User: The target is a DUF86 domain-containing protein from Methylobacterium.

Target sequence: MKRTPAARLVDIREMIDAVAAMVENVDLRTYRKDLKLRLAVERCVEIVSEASRHISATDKAGFPAVPWPEIAAIGNKLRHEYNRVDDLIVWQVATEALPALRPTIVRLLESASPSES

Starting minibinder, 71 residues: MSRRERRERERRERRDARQEIAAALIYPAIFAYQAAVKEVRKRGGEDAEEEIEELEEELQEKIKRITEAAQ

Predicted structure:
Amino acid sequence: MKRTPAARLVDIREMIDAVAAMVENVDLRTYRKDLKLRLAVERCVEIVSEASRHISATDKAGFPAVPWPEIAAIGNKLRHEYNRVDDLIVWQVATEALPALRPTIVRLLESASPSES
Amino acid sequence: MSRRERRERERRERRDARQEIAAALIYPAIFAYQAAVKEVRKRGGEDAEEEIEELEEELQEKIKRITEAAQ
Repeated sequence: MKRTPAARLVDIREMIDAVAAMVENVDLRTYRKDLKLRLAVERCVEIVSEASRHISATDKAGFPAVPWPEIAAIGNKLRHEYNRVDDLIVWQVATEALPALRPTIVRLLESASPSES
Repeated sequence: MSRRERRERERRERRDARQEIAAALIYPAIFAYQAAVKEVRKRGGEDAEEEIEELEEELQEKIKRITEAAQ
């Protein structure tokens, strides 16, 4: 039940990688027509966003250029929008924003859990 | 650390820095787009759908420029 800080970072990395695999060789036109794919990607983005809320303030301070509040806000919008969230937004997060975040997650994992490797 | 390992580490670090800059630019662009779409929908009107399509194209172009610059 309880997740360690390192486990939450692993969750983020795993979800970023899952999204990358799901959208590999997929274009926006195909993505918009594939309801099953959109729902799967949206869920992974929600998981990344929610897990990022559990990253400590100290860890976030080490990467001040990363827009942590905006990352957390994506998950909130996916859960609370009256209508479906704009497909283009989720697509851009999945194909551009999450890959750009991945190196930060790797660096946090390296500093948080050297003994686990 | 060998010279090869140090060079590989330095290349990775520079790539990671460019990716951090891209992330810092991508998220505000996405949220500016979302706010603009929200305003267009709030106002409504006959042109709302066309305005949203223009906003979509602008976001895609901006993200493309950001990610290409980070290469």

What is the site like?

Expert: It is mostly helical. The target's Pro67, Ile71, Ile74, Ala97 and Ala100 form one nonpolar patch, and Val85, Leu88 and Ile89 another, with charged residues around them. The binder's first helix makes most of the contacts. All structures and outcomes here come from computed predictions, not measured affinities.

User: What does changing the binder's arginine 9 to glutamate, isoleucine 30 to leucine and tyrosine 33 to phenylalanine do?

Expert: The result is far superior by the score and becomes the incumbent. Position 9, previously without a stable partner, forms a salt bridge with target Arg107. Leu30 keeps target Ile89 and Gln92 but leaves Val93. Lacking the hydroxyl, Phe33 gives up a hydrogen bond to target Asp86 and adds Val85 to its contacts with Leu88 and Ile89. Charge pairing and nonpolar packing may both contribute.

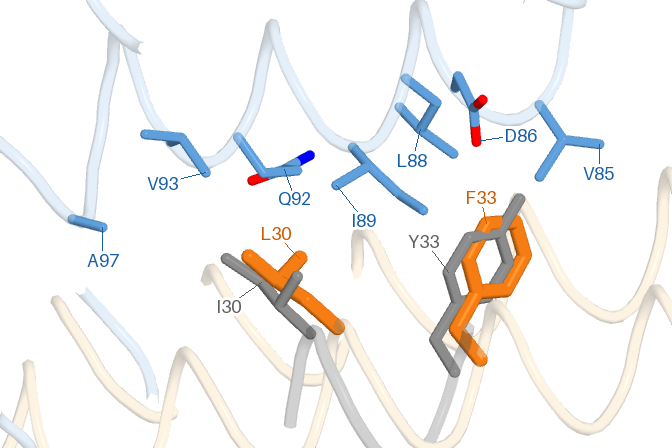
Tyrosine 33 to phenylalanine and isoleucine 30 to leucine near target Val85, Leu88 and Ile89, with old side chains gray, new ones orange and target residues blue. These views use one predicted model apiece and draw its polar contacts as dashes; the text goes by what most predictions agree on, which may be fewer bonds.

User: And glutamate 13 to tryptophan with isoleucine 52 to tryptophan?

Expert: That makes a far poorer predicted binder. The original residues only graze target Arg107 and Val85, respectively, and the variant cannot be placed reliably. These margins may not accommodate such large rings.

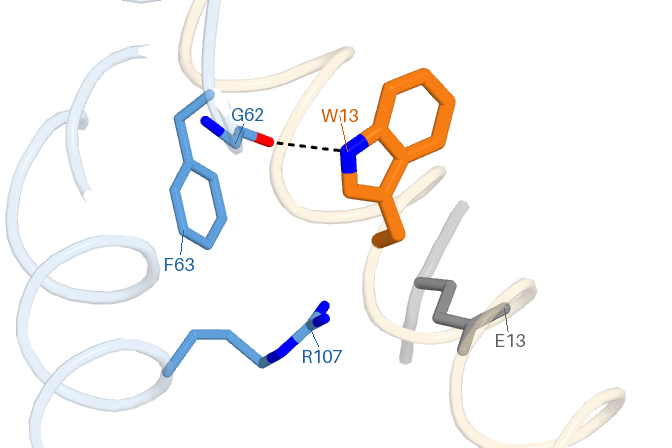
Glutamate 13 to tryptophan near target Phe63 and Arg107.

User: What about glutamate 9 to aspartate and phenylalanine 33 to glutamine?

Expert: This step is far inferior by the score, with no dependable pose. Shorter aspartate might miss target Arg107, while polar glutamine probably suits the target's Val85, Leu88 and Ile89 less than the ring does.

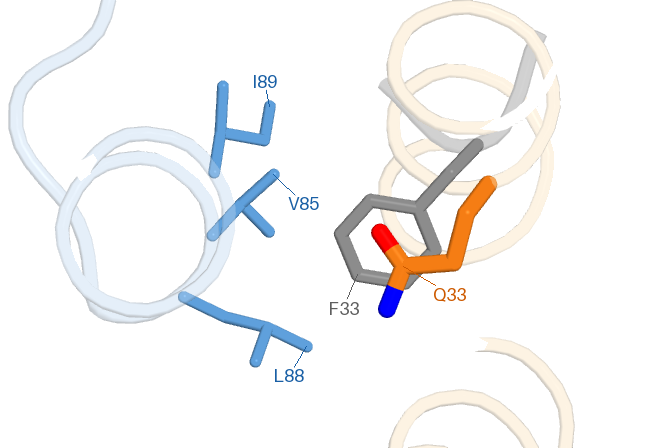
Phenylalanine 33 to glutamine beside target Val85, Leu88 and Ile89.

User: Glutamate 20 to alanine and tyrosine 27 to phenylalanine?

Expert: The pair gives a better predicted binder and is carried forward. Glu20 rests against target Val66, whereas Ala20 only brushes that area. Phe27 keeps the tyrosine's target partners, Pro67, Glu70, Ile71, Ile74 and Ala97, and binder Phe31 gains target Ala73. Shedding polar groups beside a largely nonpolar patch may help, though neither substitution is isolated.

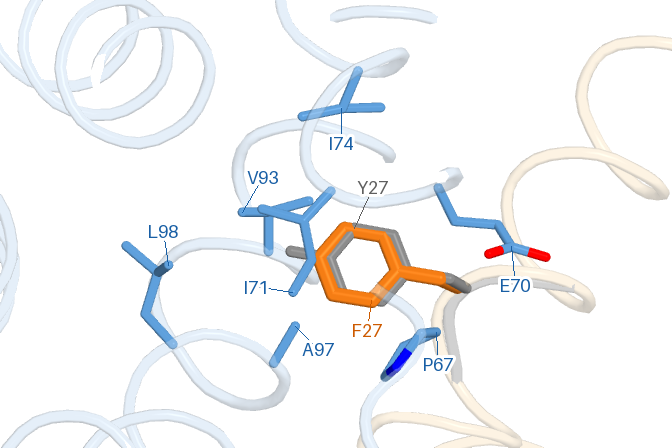
Tyrosine 27 to phenylalanine among target Pro67, Ile71, Ile74 and Ala97.

User: How do arginine 4 to alanine, leucine 30 to phenylalanine and lysine 38 to glutamate fare?

Expert: By the score they are far inferior, and no convincing complex emerges. Arg4 has no lasting contact to lose. Phe30 may crowd target Ile89 and Gln92, where leucine fits, and Glu38 could turn a salt bridge with target Glu81 into repulsion.

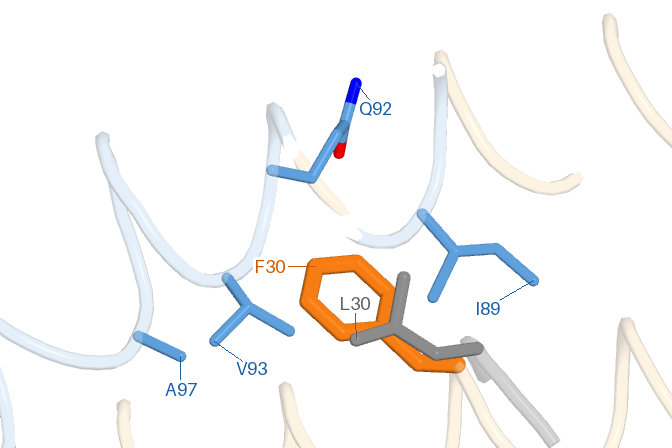
Leucine 30 to phenylalanine beside target Ile89 and Gln92.

User: Aspartate 16 to isoleucine, alanine 23 to glutamate and isoleucine 63 to methionine?

Expert: Predicted binding is far poorer. Ile16 still touches target Arg107 but cannot keep the salt bridge. Glu23 reaches beyond target Pro67 to Ala97, Ala100 and Leu101, plausibly burying a charge without a partner. Met63 retains target Gln92 but loses Glu96.

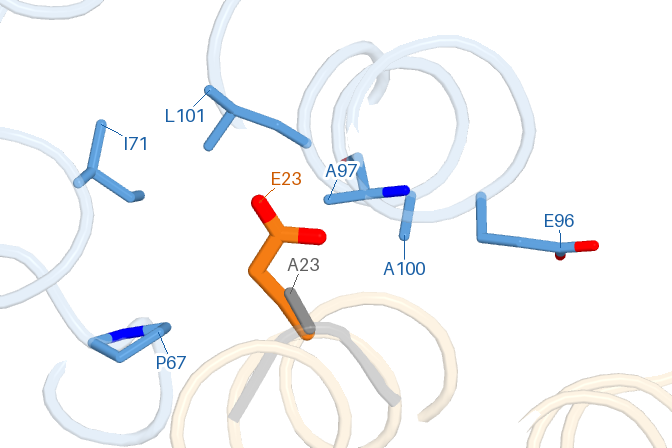
Alanine 23 to glutamate among target Pro67, Ala97, Ala100 and Leu101.

User: What happens with alanine 24 to glycine and phenylalanine 31 to arginine?

Expert: The score is about level, so the incumbent stays. Either residue at 24 skims target Ala65 and Pro67. Arg31 trades the ring's packing against target Ala73, Ile74 and Lys77 for a salt bridge with Glu70, perhaps an even exchange.

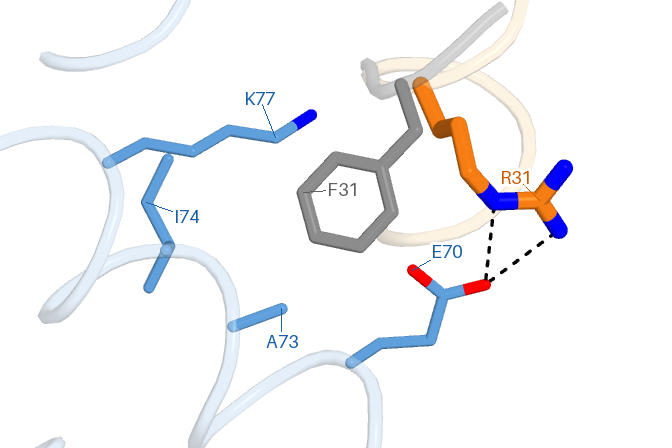
Phenylalanine 31 to arginine near target Glu70, Ile74 and Lys77.

User: Glutamine 19 to lysine, alanine 23 to valine and proline 28 to arginine?

Expert: This design is superior by the score and takes over as the incumbent. Lys19 keeps target Ala100 and Pro103. Val23 adds target Ala100 and Leu101 to alanine's contact with Pro67, apparently filling nonpolar space. Pro28 grazes target Glu70 and Arg28 has no consistent partner, but removing proline could steady the helix. The credit cannot be divided among them.

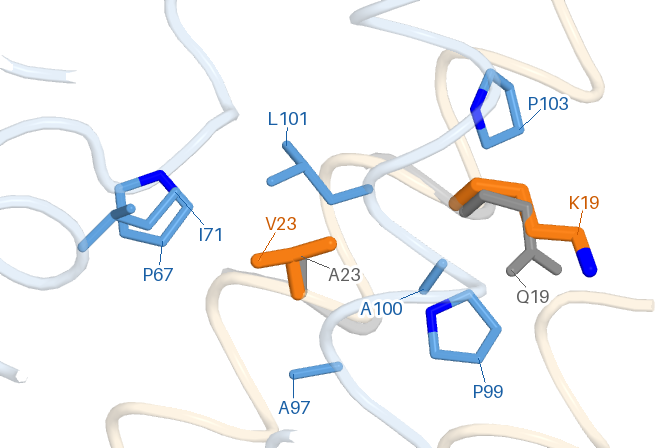
Alanine 23 to valine and glutamine 19 to lysine near target Pro67, Ala100, Leu101 and Pro103.

User: And isoleucine 21 to tyrosine, phenylalanine 27 to asparagine and leucine 59 to tryptophan?

Expert: A far poorer predicted binder results, with no trustworthy placement. Small, polar asparagine probably cannot replace Phe27's broad packing around target Ile71. Tryptophan may also fit badly where Leu59 meets target Leu88, while Ile21 has only a glancing contact with target Ala65 to lose.

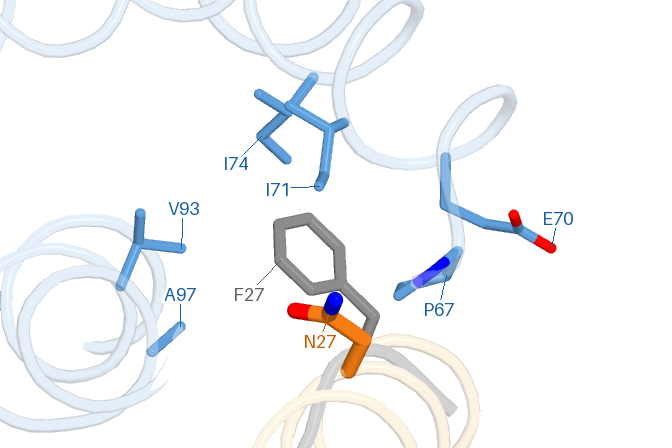
Phenylalanine 27 to asparagine near target Pro67, Ile71 and Ile74, with the variant laid onto the earlier design's pose.

User: Glutamate 9 to tyrosine, phenylalanine 33 to arginine and arginine 41 to alanine?

Expert: Together they are inferior by the score. Tyr9 loses the salt bridge to target Arg107, although binder Glu13 picks one up. Arg33 pairs with target Asp86 but abandons Val85, Leu88 and Ile89, and Ala41 drops faint contacts with target Asn83 and Val85. The new charge pairs seemingly fail to repay the losses.

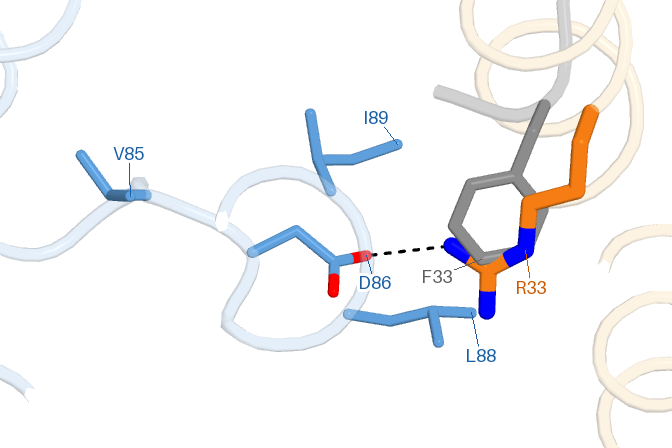
Phenylalanine 33 to arginine beside target Val85, Asp86, Leu88 and Ile89.

User: What about alanine 24 to glycine, leucine 30 to isoleucine and threonine 67 to serine?

Expert: Predicted binding is essentially unchanged, and the incumbent remains. Gly24 eases off target Pro67, Ile30 keeps target Ile89 without Gln92, and Ser67 preserves the hydrogen bond to target Glu96. The lost packing appears dispensable.

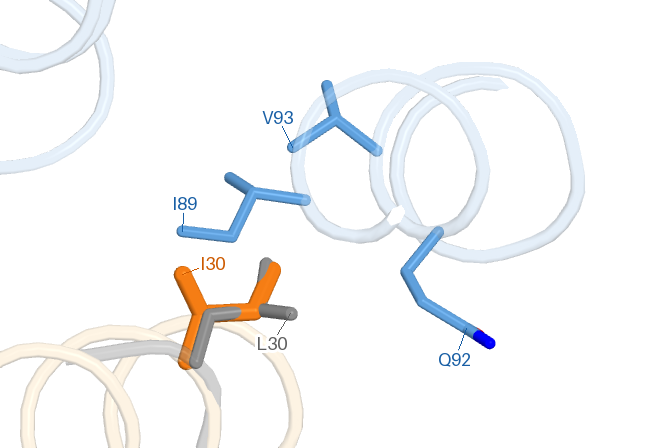
Leucine 30 to isoleucine beside target Ile89, Gln92 and Val93.

User: Isoleucine 21 to threonine, phenylalanine 31 to arginine and threonine 67 to methionine?

Expert: This step roughly ties with the incumbent and is not kept. Position 21 still hardly meets target Ala65, and Arg31 again swaps packing for a salt bridge with target Glu70. Met67 replaces the hydrogen bond to target Glu96 with packing against Glu96 and Ala100. These trades may cancel out.

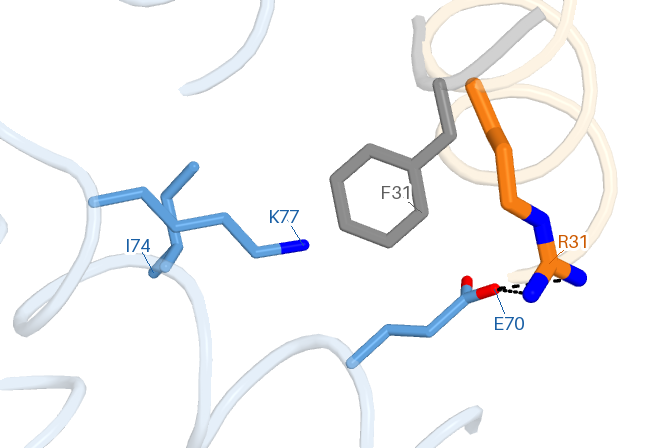
Phenylalanine 31 to arginine beside target Glu70, Ile74 and Lys77.

User: How about arginine 12 to glutamine, phenylalanine 27 to tryptophan and valine 37 to tryptophan?

Expert: The variant is far inferior by the score. Gln12 loses arginine's packing against target Arg107 and its salt bridge with Glu110, and binder Glu9 loses its bridge too. Trp27 keeps the old contacts and adds target Val93, while Trp37 leaves target Val85 for Arg84 and a hydrogen bond with Asp86. Lost charge pairs, excess bulk or both could be responsible.

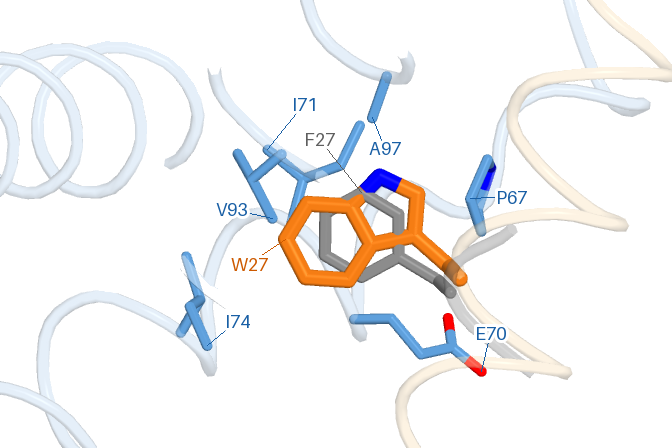
Phenylalanine 27 to tryptophan among target Pro67, Ile71, Ile74 and Val93.

User: Alanine 24 to glycine, glutamine 34 to glutamate and threonine 67 to methionine?

Expert: The score hardly moves, leaving the incumbent in place. Glu34 keeps target Ile89 and gains a salt bridge with Lys77, but nearby target Asp86 may offset that by repulsion. Gly24 loosens contact with target Pro67, and Met67 touches target Glu96 without the hydrogen bond.

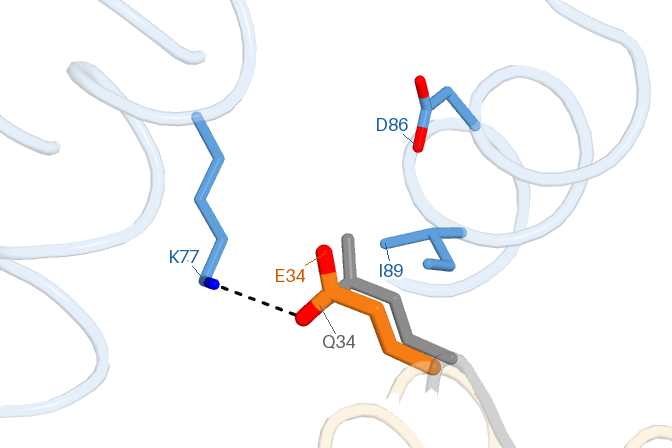
Glutamine 34 to glutamate near target Lys77, Asp86 and Ile89.

User: What follows from alanine 20 to leucine and isoleucine 26 to leucine?

Expert: They yield a far poorer predicted binder, and the pose shifts. Where alanine makes only light contact, Leu20 presses against target Val66, Pro67, Ala97, Ala100 and Leu101. Position 26 moves from target Glu96 and Ala97 to Ile89 and Gln92, and binder Arg12 loses target Arg107 and Glu110. Bulk at 20 may push the helix out of place.

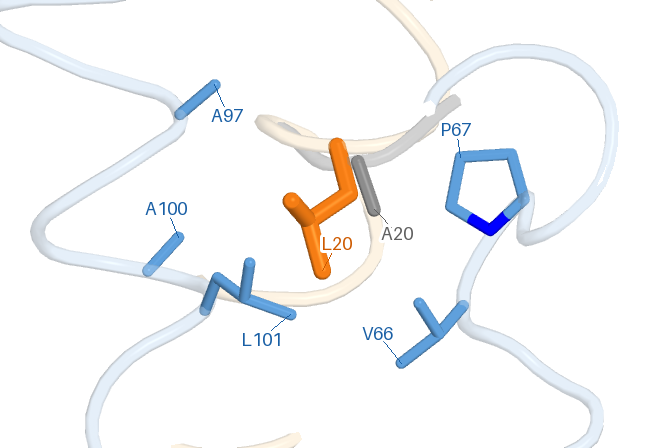
Alanine 20 to leucine near target Val66, Pro67 and Ala100, with the old binder laid onto the new pose.

User: Alanine 24 to glycine, phenylalanine 31 to arginine and glutamine 60 to methionine?

Expert: It is a comparable predicted binder, so the incumbent holds. Gly24 again draws back from target Pro67, and Arg31 exchanges packing for the bridge to target Glu70. Met60 keeps target Leu88 and adds Leu28, with no evident net benefit.

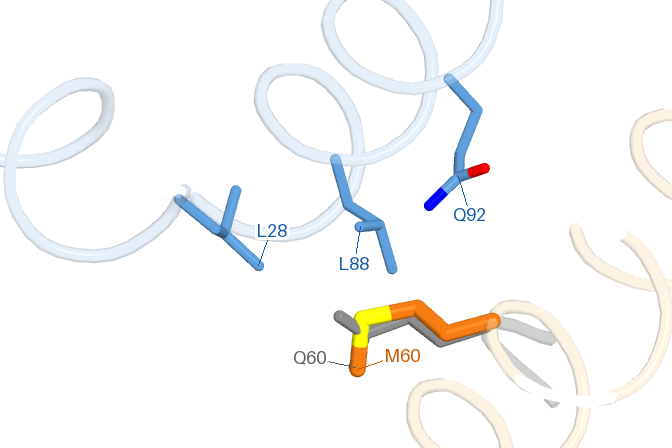
Glutamine 60 to methionine near target Leu28, Leu88 and Gln92.

User: Which design is best overall?

Expert: The incumbent from step eight, which also carries the substitutions of steps one and four. It is far superior to the start by the score, with a confidently predicted interface.

Its sequence: MSRRERREEERRERRDARKAIAVALIFRALFAFQAAVKEVRKRGGEDAEEEIEELEEELQEKIKRITEAAQ

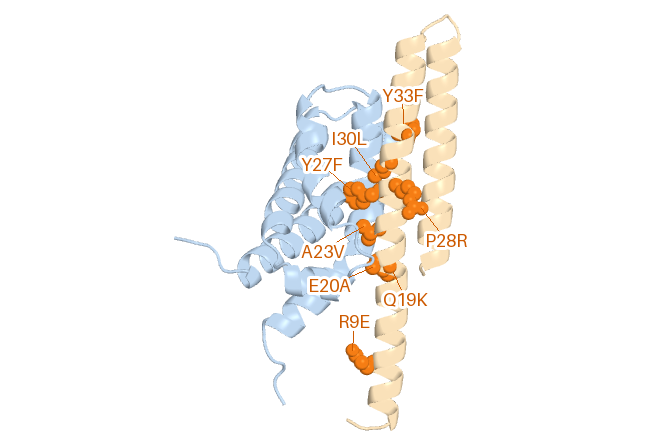
The whole final complex, with the target pale blue, the binder pale orange and side chains that differ from the start as orange spheres.

User: What does this target want from a binder?

Expert: The predictions favor a nonpolar face on the first helix, though the substitutions come in groups, so each preference is an inference. Binder Val23, Ile26 and Phe27 cover the patch around target Pro67 and Ala97. Leucine or isoleucine at 30, Phe33 and Val37 cover the patch around target Val85 and Ile89. At one end, binder Glu9 and Asp16 pair with target Arg107, and binder Arg12 with target Glu110. From the second helix, Glu56 pairs with target Arg32, Leu59 meets target Leu88, and Ile63 lies against target Gln92 and Glu96.

The predictions also favor a small residue at binder position 20, while tolerating the alternatives seen at 24, 31, 34, 60 and 67. They disfavor designs that break those terminal salt bridges, put a charge at 23, replace the rings at 27 or 33 with nonaromatic polar side chains, or add large rings at 13, 30, 37, 52 or 59. Extra contacts alone do not make a better predicted binder.